Target, the HicB-like antitoxin of toxin-antitoxin system domain-containing protein from Bacillota: MKKDCYVYPAIFTYEDDGISVEFPDLPGCLTCADTTEEAIKMAKEALGLHLYGIEEENETLPVASNIRDLSLEKNQIPILIDIEF

Starting antibody Fv (heavy chain H: and light chain L:, each numbered sequentially; target residues take no prefix): VH: QVQLQESGPGLVKPSQTLSLTCSFSGFSLDTPRVGVGWIRQPSGKGLEWLAHIWSQNYKSYNPSLKSRLTISKDTSKNQVSLKITSVTAADTAVYFCAHLGESRGSFTYWGQGTLVTVSS VL: DIQMTQSTSSLSASVGDRVTITCRASQSINKLLNWYQQKPGKAVKLLIYKASRLQSGVPSRFSGSGSGTDYTLTISSLQQEDFATYFCQQSFYSRLTFGQGTKLEIK

Structure prediction before any mutation:
């Protein structure tokens, strides 16, 4: 079986009206949620859909950033998001 | 201050290739997490997304038009180009380019649009 | 792909009215929904992003709400300059789609 596990860092931004999620290595890969638990679930869904779209376009998957190299604001937390196919 | 301007041929004959250029200022595709998209509007109709390209050169295309579309960027000139091959009368529309912001997932600033007519 | 439906293509209202425009997605889009305003001869203007966040420079009479598949744009007290066509657009999936538009006309 070819590689079927992918890991990318996500940035969770905590605001008064919820949590925004973005992936630094995957522009346009976004989601929102009201709780951290929900945001992790939604981030996995968004990541999977986005990677599927990259493969449909015959593009090379981006190399994941090192979580330690991310620039973060005070209201942001980096979380590694993994998916398996 | 972000500004975008579309330029195109005005008139194109059927079966030819339509080439459009978006020239912009107030942002750069050198910085990550910024993109430019193309949207069109046939007369009296709604908005149709065509394609977008991110500063990291990542591209997405409208699947119904994908085989005819090519988007590219020239970062040093602050330009993004779109080509549409094999045009027909159905491609007659106003064409807009717009700034695409990663954190918002939205077309934040739009050009005024350029009319392209496909006519024999 | 995600289809966006604005069931009302045209809406008539008077200055001062409270107006609600609806938009429905074919699947959940997790509040990744934008609203745009288009007037003839003007650049298209972003009003609302992420379902409820007001773009800078947009009057506070505009607001957005919704979750899952159902979203609304509300104008609390309609002004003369608000007569325009309004489009919703999803950014949950990279293959972006717009609603058909709702034209708001003077009664």
């Amino acid at each position: 079986m070819k590689k079927d596990c992918y890991v990318y860092p996500a940035i969770f931004t905590y605001e008064d009206d919820g949590i925004s999620v973005e992936f630094p290595d995957l522009p346009g890969c976004l989601t929102c949620a009201d709780t951290t638990e929900e945001a992790i679930k939604m981030a996995k869904e968004a990541l999977g859909l986005h990677l599927y779209g990259i493969e449909e376009e015959n593009e090379t998957l981006p190399v994941a950033s090192n979580i330690r190299d991310l620039s973060l604001e005070k209201n942001q937390i980096p979380i590694l998001i993994d998916i398996e196919f | 201050q972000v500004q975008l301007q579309e330029s195109g041929p005005g008139l194109v004959k059927p079966s030819q290739t339509l080439s459009l250029t978006c020239s912009f200022s107030g942002f750069s595709l050198d910085t990550p997490r910024v993109g430019v998209g193309w949207i069109r509007q046939p007369s009296g109709k709604g908005l149709e997304w065509l394609a977008h390209i991110w500063s990291q050169n990542y591209k997405s295309y409208n699947p119904s038009l994908k085989s005819r579309l090519t988007i590219s960027k020239d970062t040093s000139k602050n330009q993004v180009s779109l080509k549409i091959t094999s045009v027909t009368a159905a491609d007659t529309a106003v064409y807009f380019c717009a700034h695409l912001g990663e954190s918002r997932g939205s077309f934040t600033y739009w050009g005024q649009g350029t009319l392209v007519t496909v006519s024999s | 792909d995600i289809q966006m439906t604005q069931s009302t293509s045209s809406l008539s209202a008077s200055v001062g009215d409270r107006v609600t425009i609806t938009c429905r997605a074919s699947q959940s889009i997790n509040k990744l929904l934008n609203w745009y305003q288009q007037k003839p001869g003007k650049a298209v203007k972003l009003l609302i992003y992420k379902a409820s966040r007001l773009q800078s420079g947009v009057p506070s009479r505009f607001s957005g709400s919704g979750s899952g598949t159902d979203y609304t744009l509300t104008i609390s007290s309609l002004q003369q300059e608000d007569f325009a066509t309004y489009f919703c657009q999803q950014s949950f999936y990279s293959r972006l789609t717009f609603g058909q538009g709702t034209k708001l006309e003077i009664k």

Every structure and binding outcome described here is computed rather than measured.

## Design 1

What does H:E102D, in CDR-H3, do to the starting design?

It gives a better predicted binder, which becomes the running best. Both acids rest against target P27, close to the like charge of E22, but aspartate adds a hydrogen bond to the G28 backbone. The shorter side chain probably places its carboxylate better for that bond.

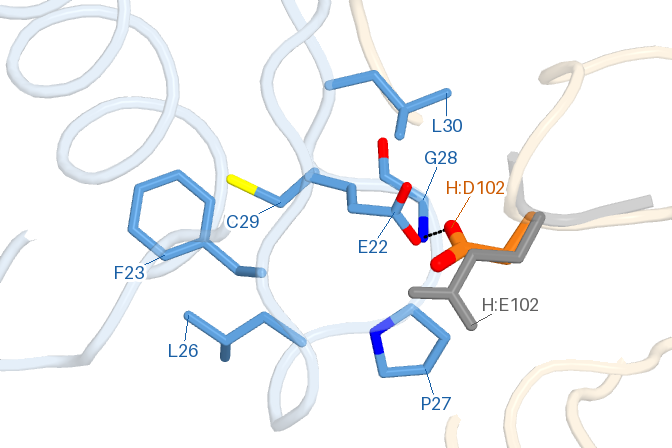
H:E102D near target E22, P27 and G28, with the old side chain gray, the new one orange and target residues blue. The close-ups each come from a single predicted structure, whose polar contacts are dashed; the text follows the consensus of the predictions, so the two can differ.

## Design 2

How does H:S60F, in CDR-H2, fare?

This is a better predicted binder, and the substitution is carried forward. Serine only grazes E57, whereas phenylalanine lies against both I54 and E57, plausibly covering nonpolar surface on that helix. Among other shifts, the H:Y61 backbone gains a hydrogen bond to E57, and P27 trades contact with H:Y58 for H:R33.

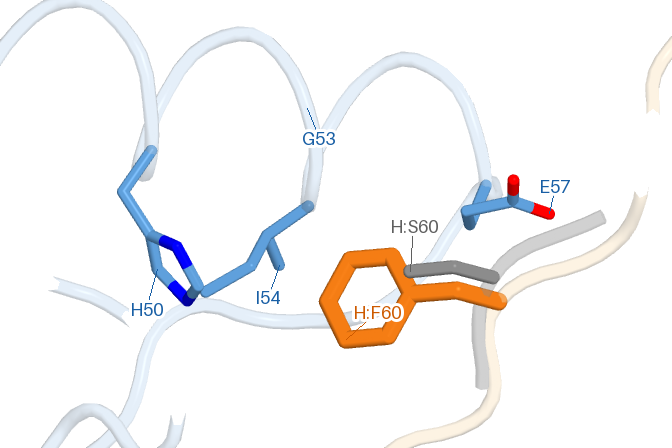
H:S60F with target H50, G53, I54 and E57.

## Design 3

What follows from L:K31W in CDR-L1?

Predicted binding is about the same, so the running best stands. Lysine makes only glancing contact with C32 and D34 in this model. Tryptophan settles against C32, but the extra packing brings no evident benefit.

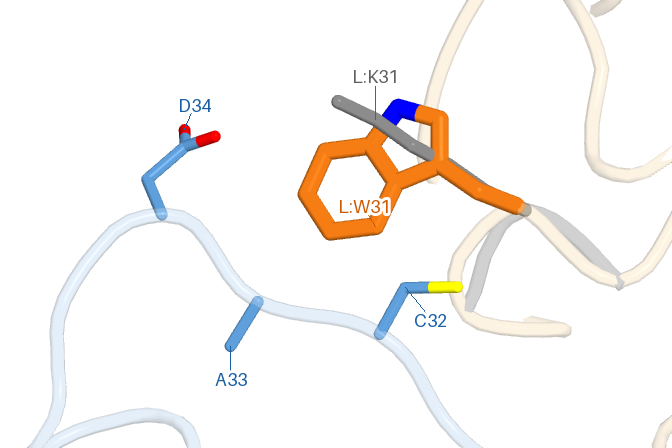
L:K31W beside target C32, A33 and D34.

## Design 4

How does H:W54M, in CDR-H2, compare with the running best?

It is a far poorer predicted binder and is set aside. Tryptophan covers the target loop at P27 and G28, while the methionine variant cannot be placed with confidence. A broad, rigid ring probably fits this proline-glycine surface in a way a flexible chain cannot.

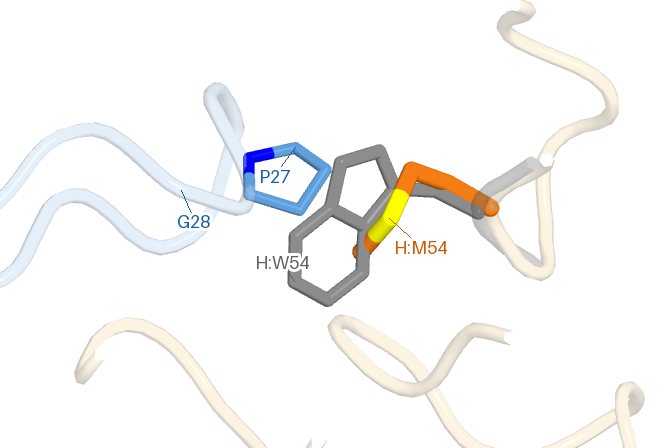
H:W54M laid onto the earlier design's pose, with target P27 and G28.

## Design 5

What happens with L:S91W in CDR-L3?

The result is a poorer predicted binder, so serine stays. Serine scarcely reaches G28; tryptophan hydrogen-bonds to its backbone and presses against G28 and target L30. Contacts shift elsewhere too, with H:Y58 losing E59 and its bond to the T60 backbone. Accommodating the ring may cost more than the new contacts return.

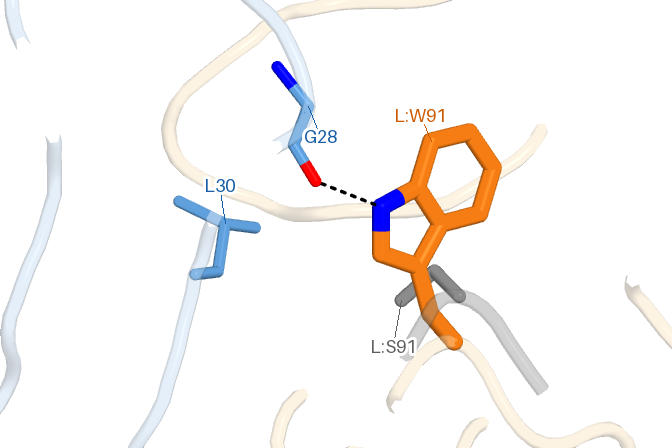
L:S91W next to target G28 and L30.

## Design 6

What is the effect of L:L32H in CDR-L1?

A far poorer predicted binder results, and leucine is retained. Leucine sits against the target strand at L30 and T31, but with histidine no reliable pose emerges. The likely reason is that a polar ring suits this patch less well than a nonpolar chain.

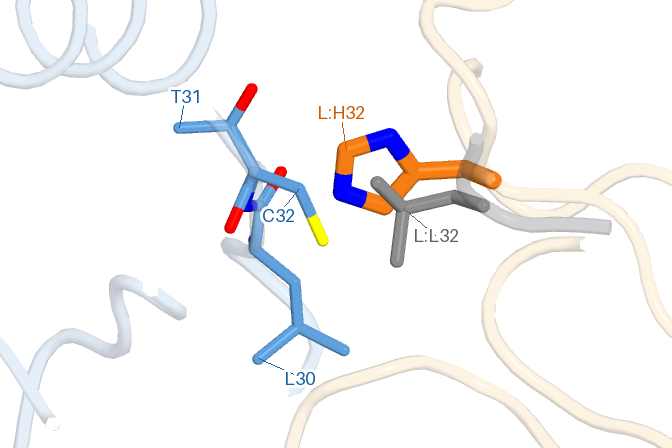
L:L32H superimposed on the earlier design's pose, with target L30, T31 and C32.

## Design 7

Where does H:Q56V, in CDR-H2, rank?

It is a comparable predicted binder and is not adopted. Valine leans on P27 as glutamine does, suggesting that the amide is dispensable here. H:R33 loses its own contact with P27 at no apparent cost.

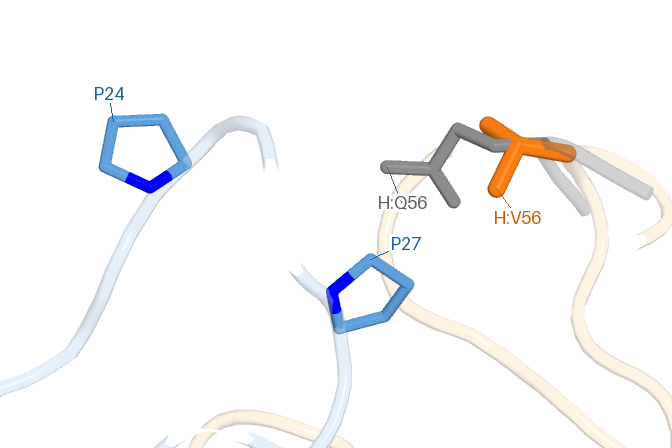
H:Q56V near target P24 and P27.

## Design 8

What does L:S91V do in CDR-L3?

It makes a poorer predicted binder, leaving the running best unchanged. Valine, like serine, hardly meets G28. H:R33 loses P27, but that also happens in design 7, so the contacts do not explain the decline. Since tryptophan also ranks lower, the position may prefer a small polar residue.

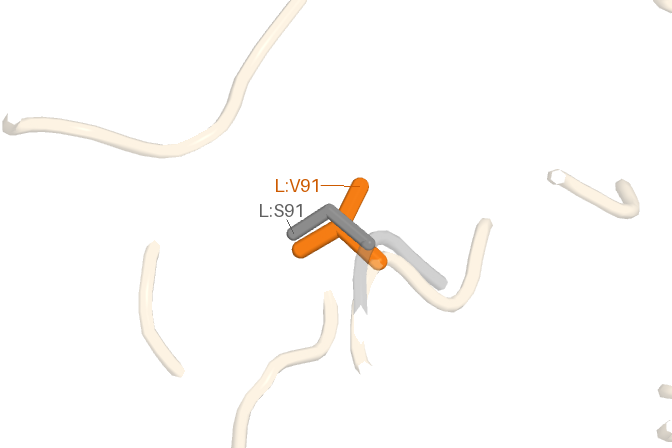
L:S91V, with no target residue close enough to be drawn.

## Design 9

How does L:N30G, in CDR-L1, turn out?

The design is a better predicted binder and takes over as the running best. Asparagine's hydrogen bonds to T31 and E45 give way to a backbone-to-backbone bond with C32. L:K31 also gains packing against C32 and L:F92 against M42, though H:R33 loses P24. Having no side chain, glycine may let the loop approach and pair with the target strand.

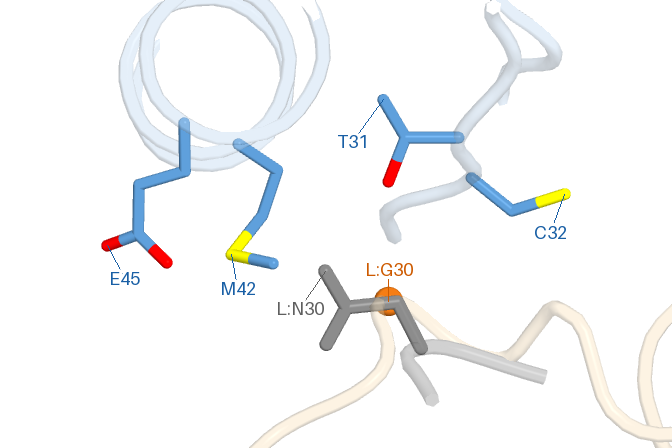
L:N30G with target T31, C32, M42 and E45.

## Design 10

What comes of H:G105D in CDR-H3?

This variant is a poorer predicted binder and is dropped. Glycine just brushes target L30, whereas aspartate lies against G28 and L30. The carboxylate gains no hydrogen bond or salt bridge to the target, so it may shed water without compensation.

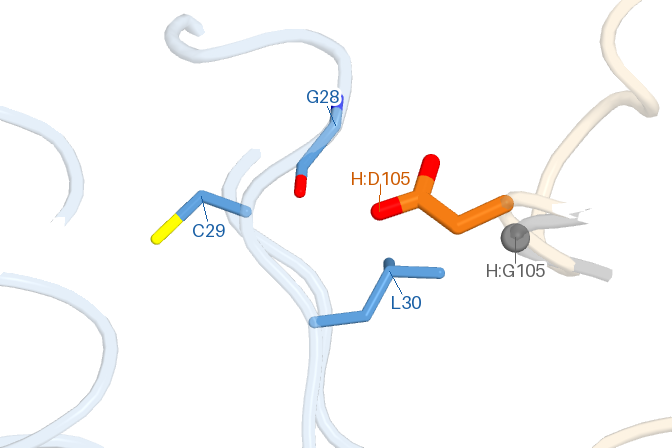
H:G105D beside target G28, C29 and L30.

## Design 11

How does the ranking respond to L:S94Q in CDR-L3?

Predicted binding is essentially unchanged, and serine remains. Serine makes faint contact with target H50 and G53. Glutamine reaches further, touching G28 and H50 and hydrogen-bonding to the G28 backbone. The cost of ordering and desolvating a longer polar chain may cancel that gain.

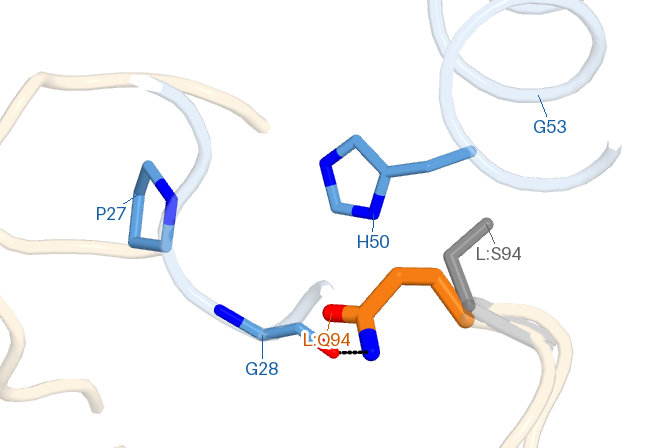
L:S94Q among target P27, G28, H50 and G53.

## Design 12

What does L:F92L, in CDR-L3, produce?

It produces a far poorer predicted binder, so phenylalanine is kept. The ring spans T31 on the strand and the helical residues M42, E45, A46 and L49; leucine keeps only T31. H:F60 and H:Y61 also lose their contacts at I54 or E57. Leucine seems too small to bridge strand and helix, despite being nonpolar.

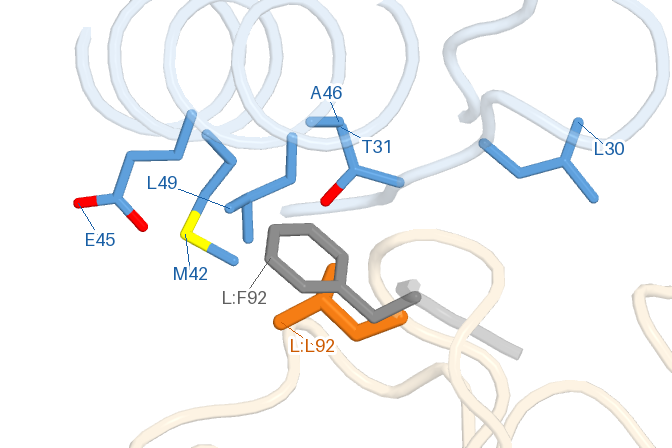
L:F92L with target T31, M42, E45, A46 and L49.

## Design 13

How does L:K50L, in CDR-L2, perform?

The variant is a far poorer predicted binder and goes no further. Leucine preserves lysine's packing against C32 but cannot hydrogen-bond to S20, and L:R53 loses its bond to S20 too. Lysine's polar tip appears important, and its charge may also suit a surface carrying E15 and D17.

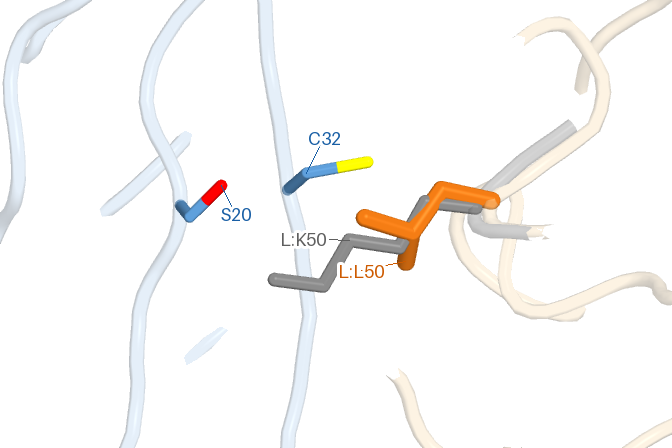
L:K50L next to target S20 and C32.

## Design 14

What results from L:R53K in CDR-L2?

The two designs are similar predicted binders, so arginine stays. Lysine maintains the salt bridges to E15 and D17 while giving up the hydrogen bond to S20. Positive charge therefore seems to matter more here than that bond.

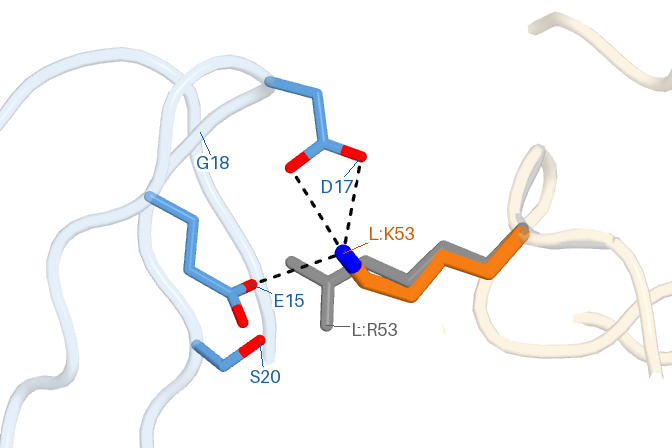
L:R53K near target E15, D17 and S20.

## Design 15

Where does H:W54V, in CDR-H2, leave the design?

It leaves a far poorer predicted binder, and tryptophan is retained. In place of the ring's packing over P27 and G28, the prediction offers no trustworthy arrangement. Neither valine nor methionine stands in for tryptophan, which suggests that a large flat face matters beyond nonpolar character.

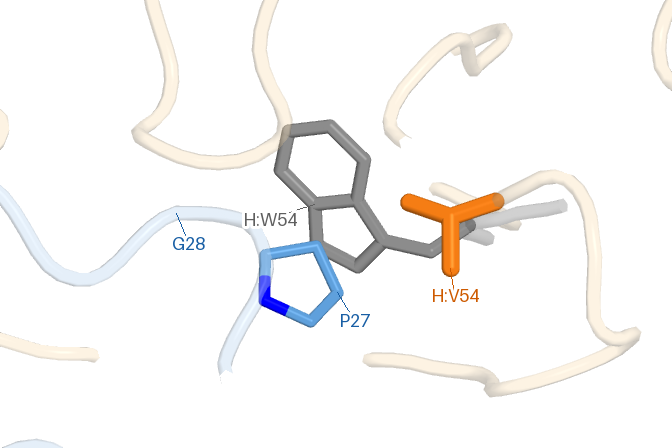
H:W54V overlaid on the earlier design's pose, with target P27 and G28.

## Design 16

What is the outcome of L:F92P in CDR-L3?

Proline gives a far poorer predicted binder and is not kept. Phenylalanine's reach from T31 to the helix dwindles to marginal contact with target L30, T31 and C32. The pose shifts, and H:F60 leaves I54 and E57. Proline probably leaves the ring's space unfilled and may also distort the loop.

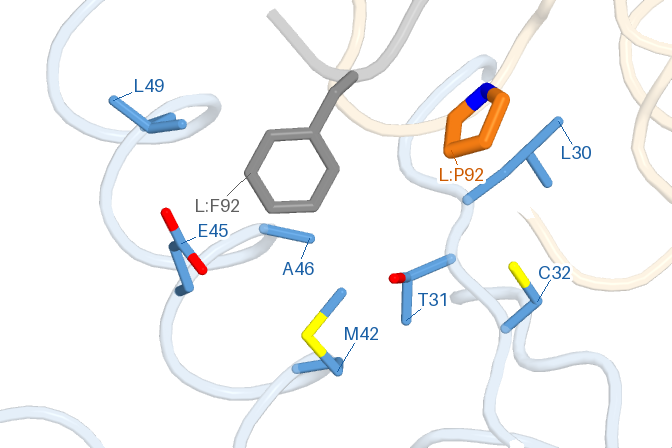
L:F92P with target L30, T31, C32, M42 and L49.

## Design 17

How does L:F92W compare at the same position?

It is a poorer predicted binder than the running best, which holds its place. Tryptophan contacts the same target residues as phenylalanine, but C32 loses both its backbone bond with L:G30 and its packing with L:K31. The larger ring may nudge CDR-L1 off the strand.

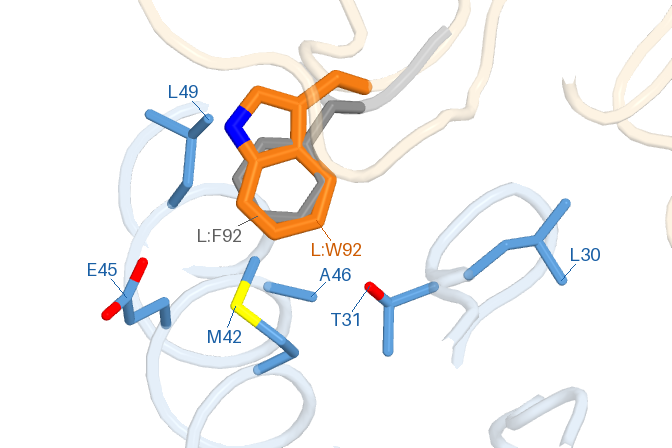
L:F92W among target T31, M42, E45, A46 and L49.

## Design 18

What happens with L:L32M in CDR-L1?

Predicted binding stays about level, and leucine remains. Methionine rests on target L30 and T31 just as leucine does. Set beside the histidine result, this suggests that nonpolar character counts for more than exact shape here.

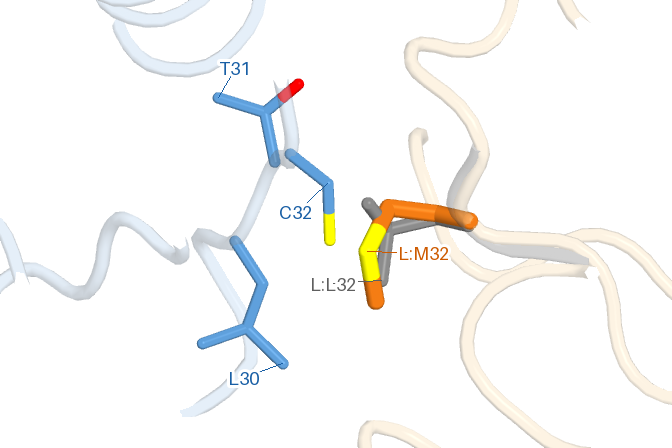
L:L32M beside target L30, T31 and C32.

## The overall best

Design 9, carrying H:E102D/H:S60F/L:N30G, is the overall best. It is a far better predicted binder than the start, and its interface is modelled with confidence.

Its sequence: VH: QVQLQESGPGLVKPSQTLSLTCSFSGFSLDTPRVGVGWIRQPSGKGLEWLAHIWSQNYKFYNPSLKSRLTISKDTSKNQVSLKITSVTAADTAVYFCAHLGDSRGSFTYWGQGTLVTVSS VL: DIQMTQSTSSLSASVGDRVTITCRASQSIGKLLNWYQQKPGKAVKLLIYKASRLQSGVPSRFSGSGSGTDYTLTISSLQQEDFATYFCQQSFYSRLTFGQGTKLEIK

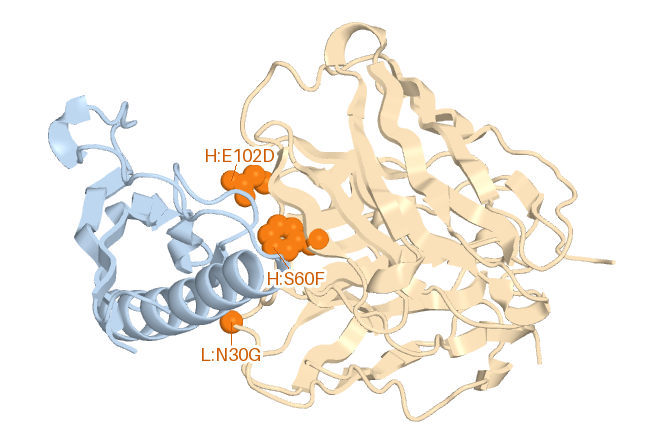
The whole final complex, with the target pale blue, the binder pale orange and side chains that differ from the start as orange spheres.

## What this target wants from a binder

The predictions favor well-fitted aromatic rings: tryptophan at H:54 over P27 and G28, phenylalanine at L:92 between T31 and the helix bearing M42 and L49, and phenylalanine at H:60 against I54 and E57. At L:32, either leucine or methionine supplies the nonpolar packing.

Around these, they favor glycine at L:30 for backbone pairing with C32, aspartate at H:102 for a bond to the G28 backbone, and lysine at L:50 for S20. Arginine and lysine serve about equally at L:53, facing E15 and D17. Positions L:31, H:56 and L:94 each tolerate the one substitution tried, without gain.

The predictions argue against smaller nonaromatic residues at H:54 or L:92, histidine at L:32 and leucine at L:50. Less severely, they disfavor tryptophan at L:92, bulkier nonpolar residues at L:91 and aspartate at H:105. Added contacts alone do not ensure better predicted binding, so each is best weighed against what it disturbs elsewhere.